# Mutations in a minibinder against MngR

The target was the DNA-binding transcriptional repressor MngR from Streptomyces.

Target sequence: MPQDSPRGTYLQVAESIRTRIVEDPHLVDLPPVSRLMEDHGVSRSLVTRALKSLQRDGVVTSIQGAGWRVVRSEDDARPLVDRIRAVFAEDSLGIGDTFPSEAQLCARFGRSRTAIRSALAELEGTGLLERVPGKPRTVRVVPEEQTGP

Starting minibinder: SAELKRRFNEKFLEVLRRRGGNPAMRRIAELVERLREGPDERDERELRRLLRKHMGLNEGLINYVVESIEASR

This is the structural model for those sequences.
């Protein structure tokens, strides 16, 4: 089939992105499509084809309104509760602060409401969070205080 | 293509060598080299486990690493 751009070219773009991902363990957000067009000297449609090929393989995912992100197995291999526990440090939360809502956590971690609720129940059960019906969850204990000697 | 995968495998080994102070990276490189000489189910399972645990690679990228080894045989 004739193409406006060579098929091998979009495969080369995809390969370059895979290489970048394995080279940089901290890469989360890919550059915008316009930057990838410049970096590779190719059309928007060719960059988009490469990204969709990677998405089909589970390597990257499109974030609504925000561009493209690397999928990391840490998100799938670690218990969700441990990932949510890291929020205390990431958001600099202290005792009495409001913890992110279930909706915010679903969006942040790309997980179902059921999975988020299960993980939050574990954190409540360990004493890190306080839940009062009809109110946002609040920080009861900061993890480093709980994990001390 | 097979050629792109072979080049990826060579780049991947270079990445592992640059991190060769980490014993897990050395073990991954050893498994890659062994699997380039022929398939082995135990070695592949161990490789997949280490890629997930120590490099954080998702299943799609892990599959691609394995395919790159196969292309390099």
């Amino acid at each position: 089939m004739p193409q406006d751009s060579p098929r091998g070219t979009y495969l080369q773009v995809a390969e370059s992105i895979r290489t970048r991902i394995v080279e940089d363990p901290h890469l989360v957000d890919l550059p915008p499509v316009s930057r990838l067009m410049e970096d590779h000297g190719v059309s928007r449609s060719l960059v988009t084809r490469a990204l969709k090929s990677l998405q089909r393989d589970g390597v990257v995912t499109s974030i609504q309104g925000a561009g493209w992100r690397v999928v990391r197995s840490e998100d799938d291999a670690r218990p969700l509760v441990d990932r949510i526990r890291a929020v205390f440090a990431e958001d600099s939360l202290g005792i009495g602060d409001t913890f992110p809502s279930e909706a915010q956590l679903c969006a942040r971690f790309g997980r179902s409401r059921t999975a988020i609720r299960s993980a939050l129940a574990e954190l409540e059960g360990t004493g890190l969070l306080e839940r009062v019906p009809g109110k946002p969850r609040t920080v009861r204990v900061v993890p480093e205080e709980q994990t001390g000697p | 293509s097979a050629e792109l995968k072979r080049r990826f495998n060579e780049k991947f080994l270079e990445v592992l060598r640059r991190r060769g102070g980490n014993p897990a990276m050395r073990r991954i490189a050893e498994l890659v080299e062994r699997l380039r000489e022929g398939p082995d189910e135990r070695d592949e399972r161990e490789l997949r486990r280490l890629l997930r645990k120590h490099m954080g690679l998702n299943e799609g990228l892990i599959n691609y690493v394995v395919e790159s080894i196969e292309a390099s045989r």

All structures and mutational effects were computed, and none was measured experimentally.

## Round 1: R19A

Binder Arg19, in helix 1, hydrogen-bonded to the backbone of target Glu23 and lay against Pro25. Replacing it with alanine was predicted to weaken binding. Ala19 made no lasting target contact, probably because a methyl group has neither arginine's reach nor its hydrogen-bond donors.

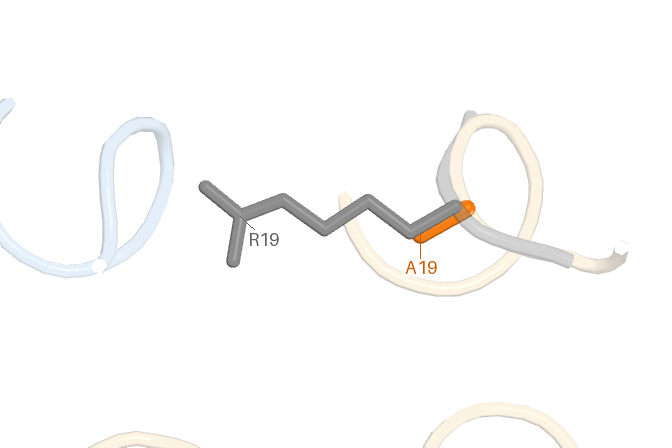
R19A, with the old binder overlaid on the new pose, old side chain gray and new orange; target residues, blue in close-ups, are too distant to appear. These views use one predicted model apiece and draw its polar contacts as dashes; the text counts only contacts that most of the models share.

## Round 2: L4V

Leu4, near the start of binder helix 1, rested against target Leu11 and Gln12. With valine there, computed binding went down. Val4 touched Glu15 instead, suggesting that the shorter side chain could not maintain the hydrophobic contact with Leu11.

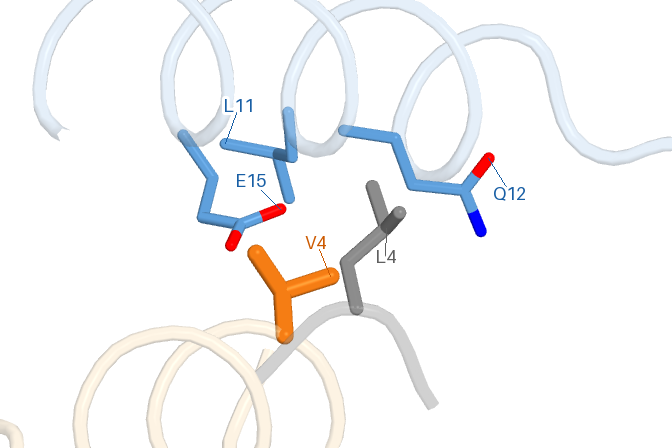
L4V beside target Leu11, Gln12 and Glu15.

## Round 3: L4T

The same leucine, with its contacts to target Leu11 and Gln12, was changed to threonine. This variant ranked far worse. Thr4 also met only Glu15; binder Phe8 gained target Thr19, while binder Asn58 lost its hydrogen bond to target Val59. Threonine resembles valine in shape, so its polarity may have compounded the loss of reach.

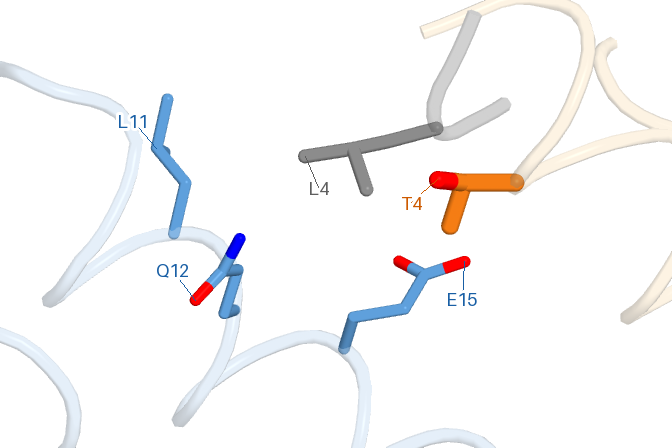
L4T with target Leu11, Gln12 and Glu15.

## Round 4: L61M

Binder Leu61, in helix 4, contacted target Arg18, Ile21 and Val22. The methionine variant outperformed the starting sequence in silico and became the working design. Met61 kept Arg18 and Ile21 but exchanged Val22 for Val59. Binder Asn58 gained contact with target Arg72 while losing hydrogen bonds to the Val59 and Val71 backbone. A flexible, unbranched side chain apparently fitted this largely hydrophobic patch well enough to outweigh those losses.

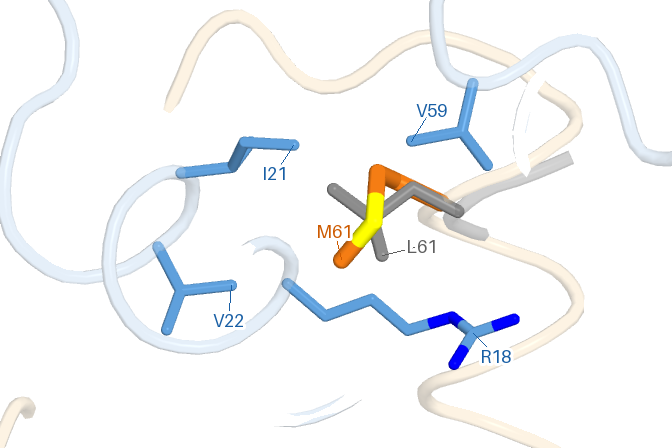
L61M among target Arg18, Ile21, Val22 and Val59.

## Round 5: M55W

Met55, in binder helix 3, touched target Val22. Tryptophan left computed binding about unchanged and was not retained. Trp55 still touched Val22, while gains and losses elsewhere may have cancelled out. For example, binder Lys11 reached target Thr19, but binder Arg18 lost its salt bridge to target Glu23.

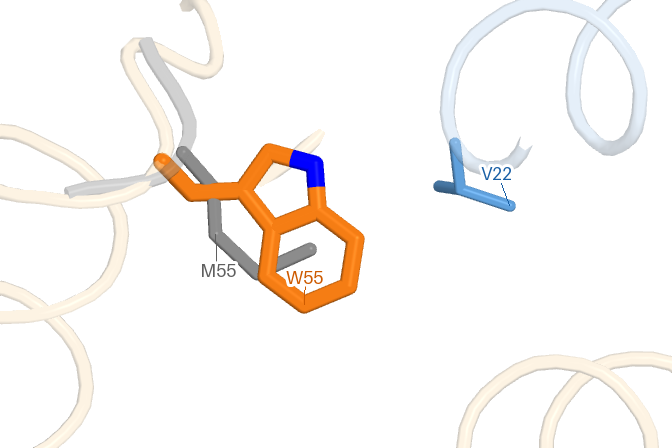
M55W near target Val22, with the old binder overlaid on the new pose.

## Round 6: F12D

Binder Phe12, in helix 1, also lay against target Val22. Aspartate was predicted to diminish binding sharply. The variant could not be placed reliably on the target, leaving its contacts unknown. Burying a carboxylate against valine in place of an aromatic ring would plausibly be costly.

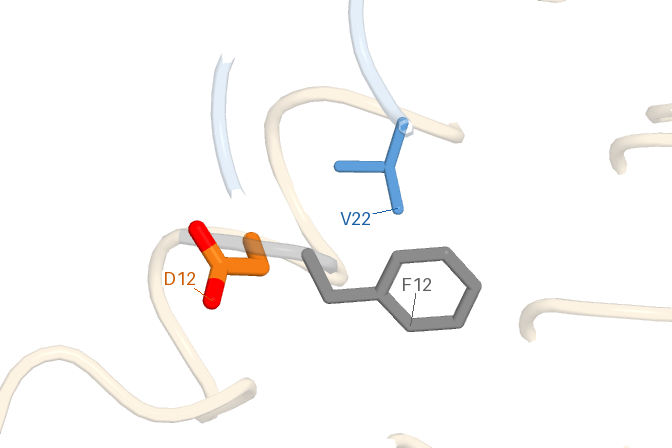
F12D near target Val22, with the variant laid onto the earlier design's pose.

## Round 7: K11A

Lys11, in binder helix 1, only grazed target Thr19. The alanine variant ranked about level with the working design, which stayed as it was. Ala11 grazed Thr19 too, so lysine's length and charge seemed to contribute little.

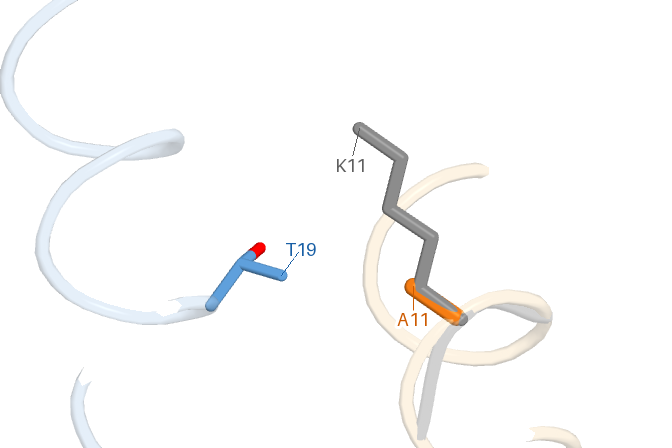
K11A near target Thr19, with the old binder overlaid on the new pose.

## Round 8: F8R

The ring of binder Phe8, in helix 1, spanned target Glu15, Arg18 and Val22. With arginine, computed binding went down steeply. Arg8 retained only Glu15, and the binder shifted: its Leu16 reached target Val22, but its Leu4, Arg18 and Arg19 lost contacts with target Leu11, Glu23 and Pro25, respectively. A charge complementary to Glu15 apparently could not replace a broad nonpolar face.

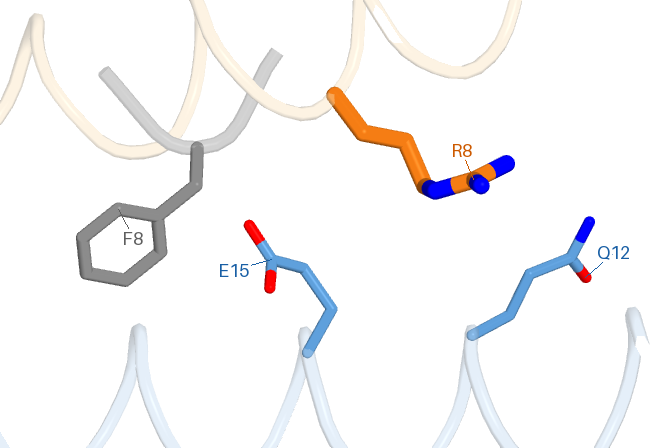
F8R with target Gln12 and Glu15, the old binder overlaid on the new pose.

## Round 9: N58S

Asn58, in the binder loop before helix 4, hydrogen-bonded to the backbone of target Gly58 and touched Val71 and Arg72. Serine was predicted to strengthen binding, and the working design became L61M/N58S. Ser58 preserved the hydrogen bond and the Val71 contact but left Arg72. No new contact explained the gain, although a smaller polar group may fit more easily against the target's loops.

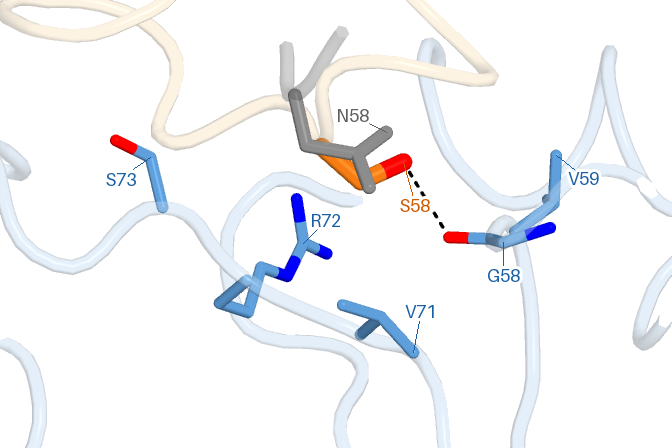
N58S among target Gly58, Val59, Val71, Arg72 and Ser73.

## Round 10: L57V

The neighboring binder residue, Leu57, leaned on target Val22. Its valine replacement underperformed in silico. Val57 merely brushed target Ile21, Val71, Arg72 and Ser73, and was probably too short to cover Val22.

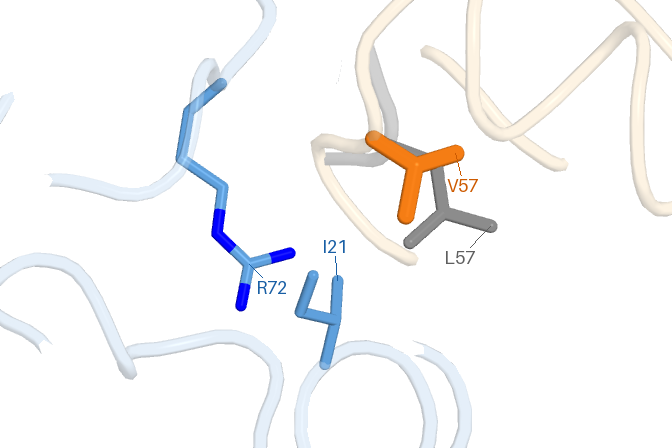
L57V near target Ile21 and Arg72, with the old binder overlaid on the new pose.

## Round 11: F8Q

Binder Phe8, still covering target Glu15, Arg18 and Val22, was changed to glutamine. The variant ranked far worse. Gln8 held only Glu15, and binder Leu4 again lost target Leu11. New contacts from binder Phe12 and Met55 did not compensate. Since neutral and charged replacements both fared poorly, loss of the hydrophobic ring was the likely common cause.

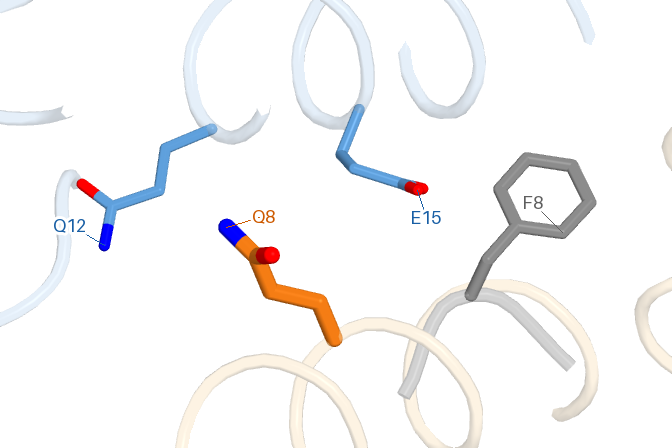
F8Q with target Gln12 and Glu15, the old binder overlaid on the new pose.

## Round 12: M61Y

Binder Met61 sat against target Arg18, Ile21 and Val59. Tyrosine was predicted to weaken binding greatly. Tyr61 kept those partners and added a hydrogen bond to the Arg18 backbone, but binder Phe8 and Leu57 both lost target Val22. The rigid ring may have crowded a site that accommodated leucine and methionine.

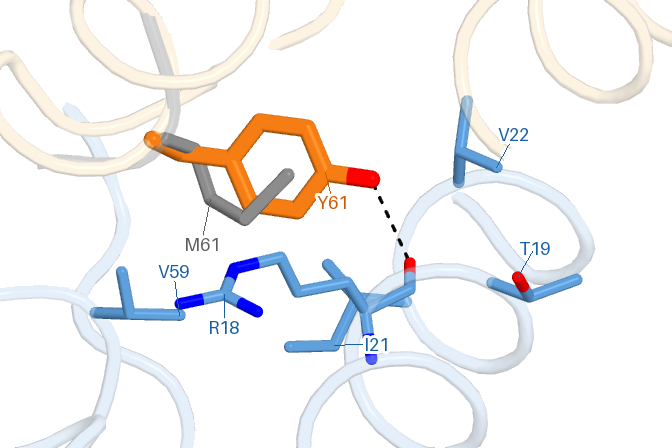
M61Y among target Arg18, Thr19, Ile21, Val22 and Val59, with the old binder overlaid on the new pose.

## Round 13: K53R

Lys53, in binder helix 3, touched target Ala77 and formed a backbone-to-backbone hydrogen bond with it. Arginine made little difference to computed binding and was not adopted. Arg53 had no persistent target contact, suggesting that the Ala77 interaction was dispensable.

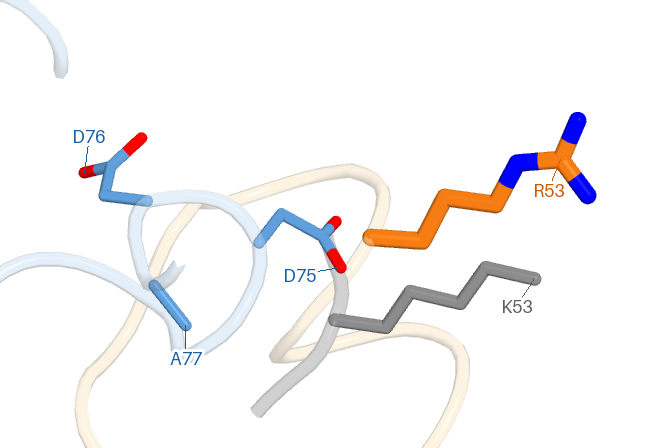
K53R near target Asp75, Asp76 and Ala77.

## Round 14: Y64Q

Binder Tyr64, in helix 4, lay against target Glu15 and Arg18 and hydrogen-bonded to Glu15. Glutamine was predicted to diminish binding. Gln64 touched only Arg18. Although its amide can donate hydrogen bonds, it probably lacked the reach and flat surface needed to engage both residues.

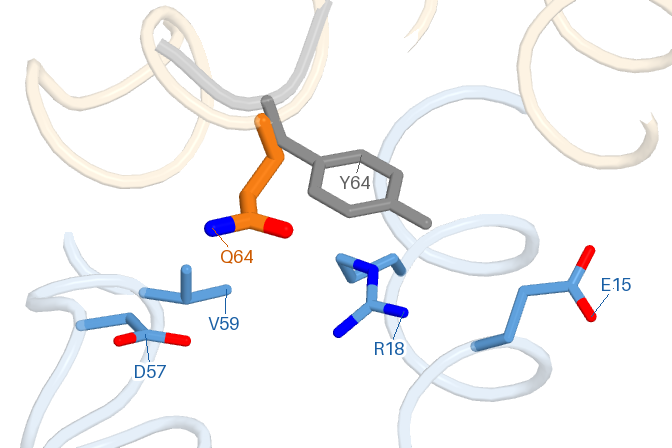
Y64Q with target Glu15, Arg18, Asp57 and Val59.

## Round 15: G60S

Gly60, in binder helix 4, made only glancing contact with target Asp57, Gly58 and Val59. The serine variant underperformed in silico. Ser60 hydrogen-bonded to the Asp57 backbone, and binder Met55 and Glu59 gained contacts, but binder Ser58 lost its hydrogen bond to target Gly58. Even a small side chain here may have disturbed the loop's fit.

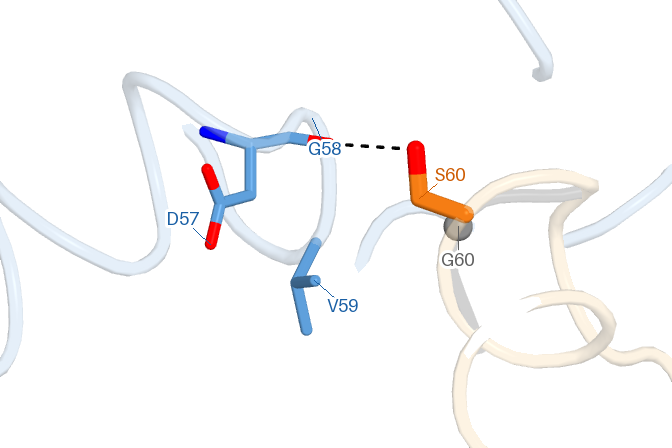
G60S beside target Asp57, Gly58 and Val59, with the old binder overlaid on the new pose.

## Round 16: R18H

By this round, binder Arg18, in helix 1, only skimmed target Glu23. Histidine left the ranking essentially unchanged and was not kept. His18 had no stable target contact, so the earlier salt bridge seemed unnecessary in this design.

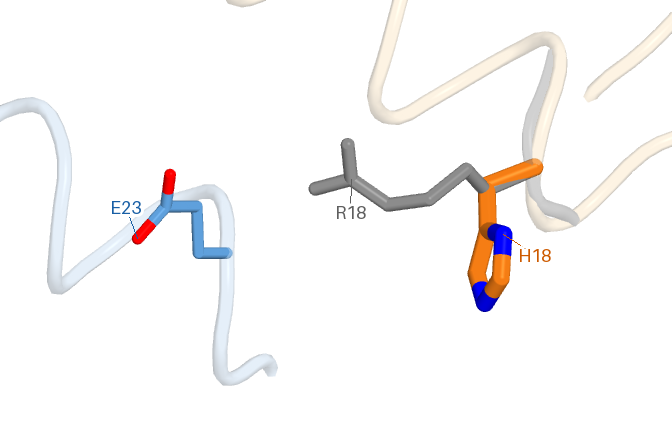
R18H near target Glu23.

## The final design

The best design was L61M/N58S, which ranked far better than the starting sequence and had a confidently predicted interface.

Final sequence: SAELKRRFNEKFLEVLRRRGGNPAMRRIAELVERLREGPDERDERELRRLLRKHMGLSEGMINYVVESIEASR

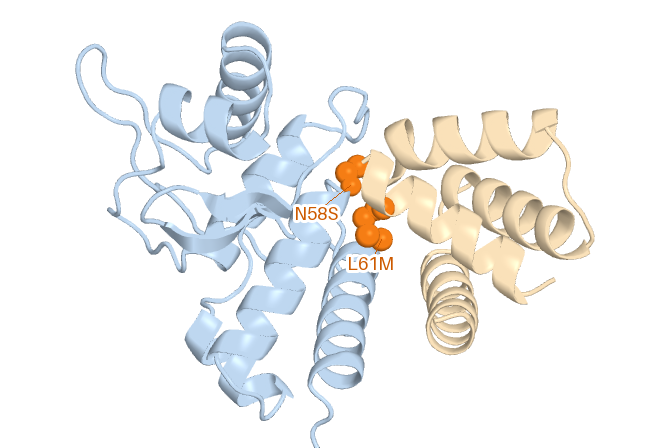
The final complex, with the target pale blue, the binder pale orange and the mutated side chains as orange spheres.

## What the predictions favored against MngR

The predictions favored hydrophobic coverage of the target helices, especially around Val22. On the binder, this meant phenylalanine at 8 and 12, leucine at 57, and leucine at 4 to reach target Leu11. Flexible methionine was preferred at 61, against target Arg18, Ile21 and Val59.

Around this core, the favored binder residues were Arg19, reaching the backbone of target Glu23; Tyr64, bonding to target Glu15; and a small Ser58, bonding to the backbone of target Gly58. Binder positions 11, 18, 53 and 55 tolerated the single replacement tried at each.

The predictions argued against polar or charged residues at binder positions 4, 8 and 12, shorter side chains at 4, 19, 57 and 64, a bulky ring at 61, and serine in place of Gly60. An added hydrogen bond did not pay off when it came at the expense of neighboring contacts.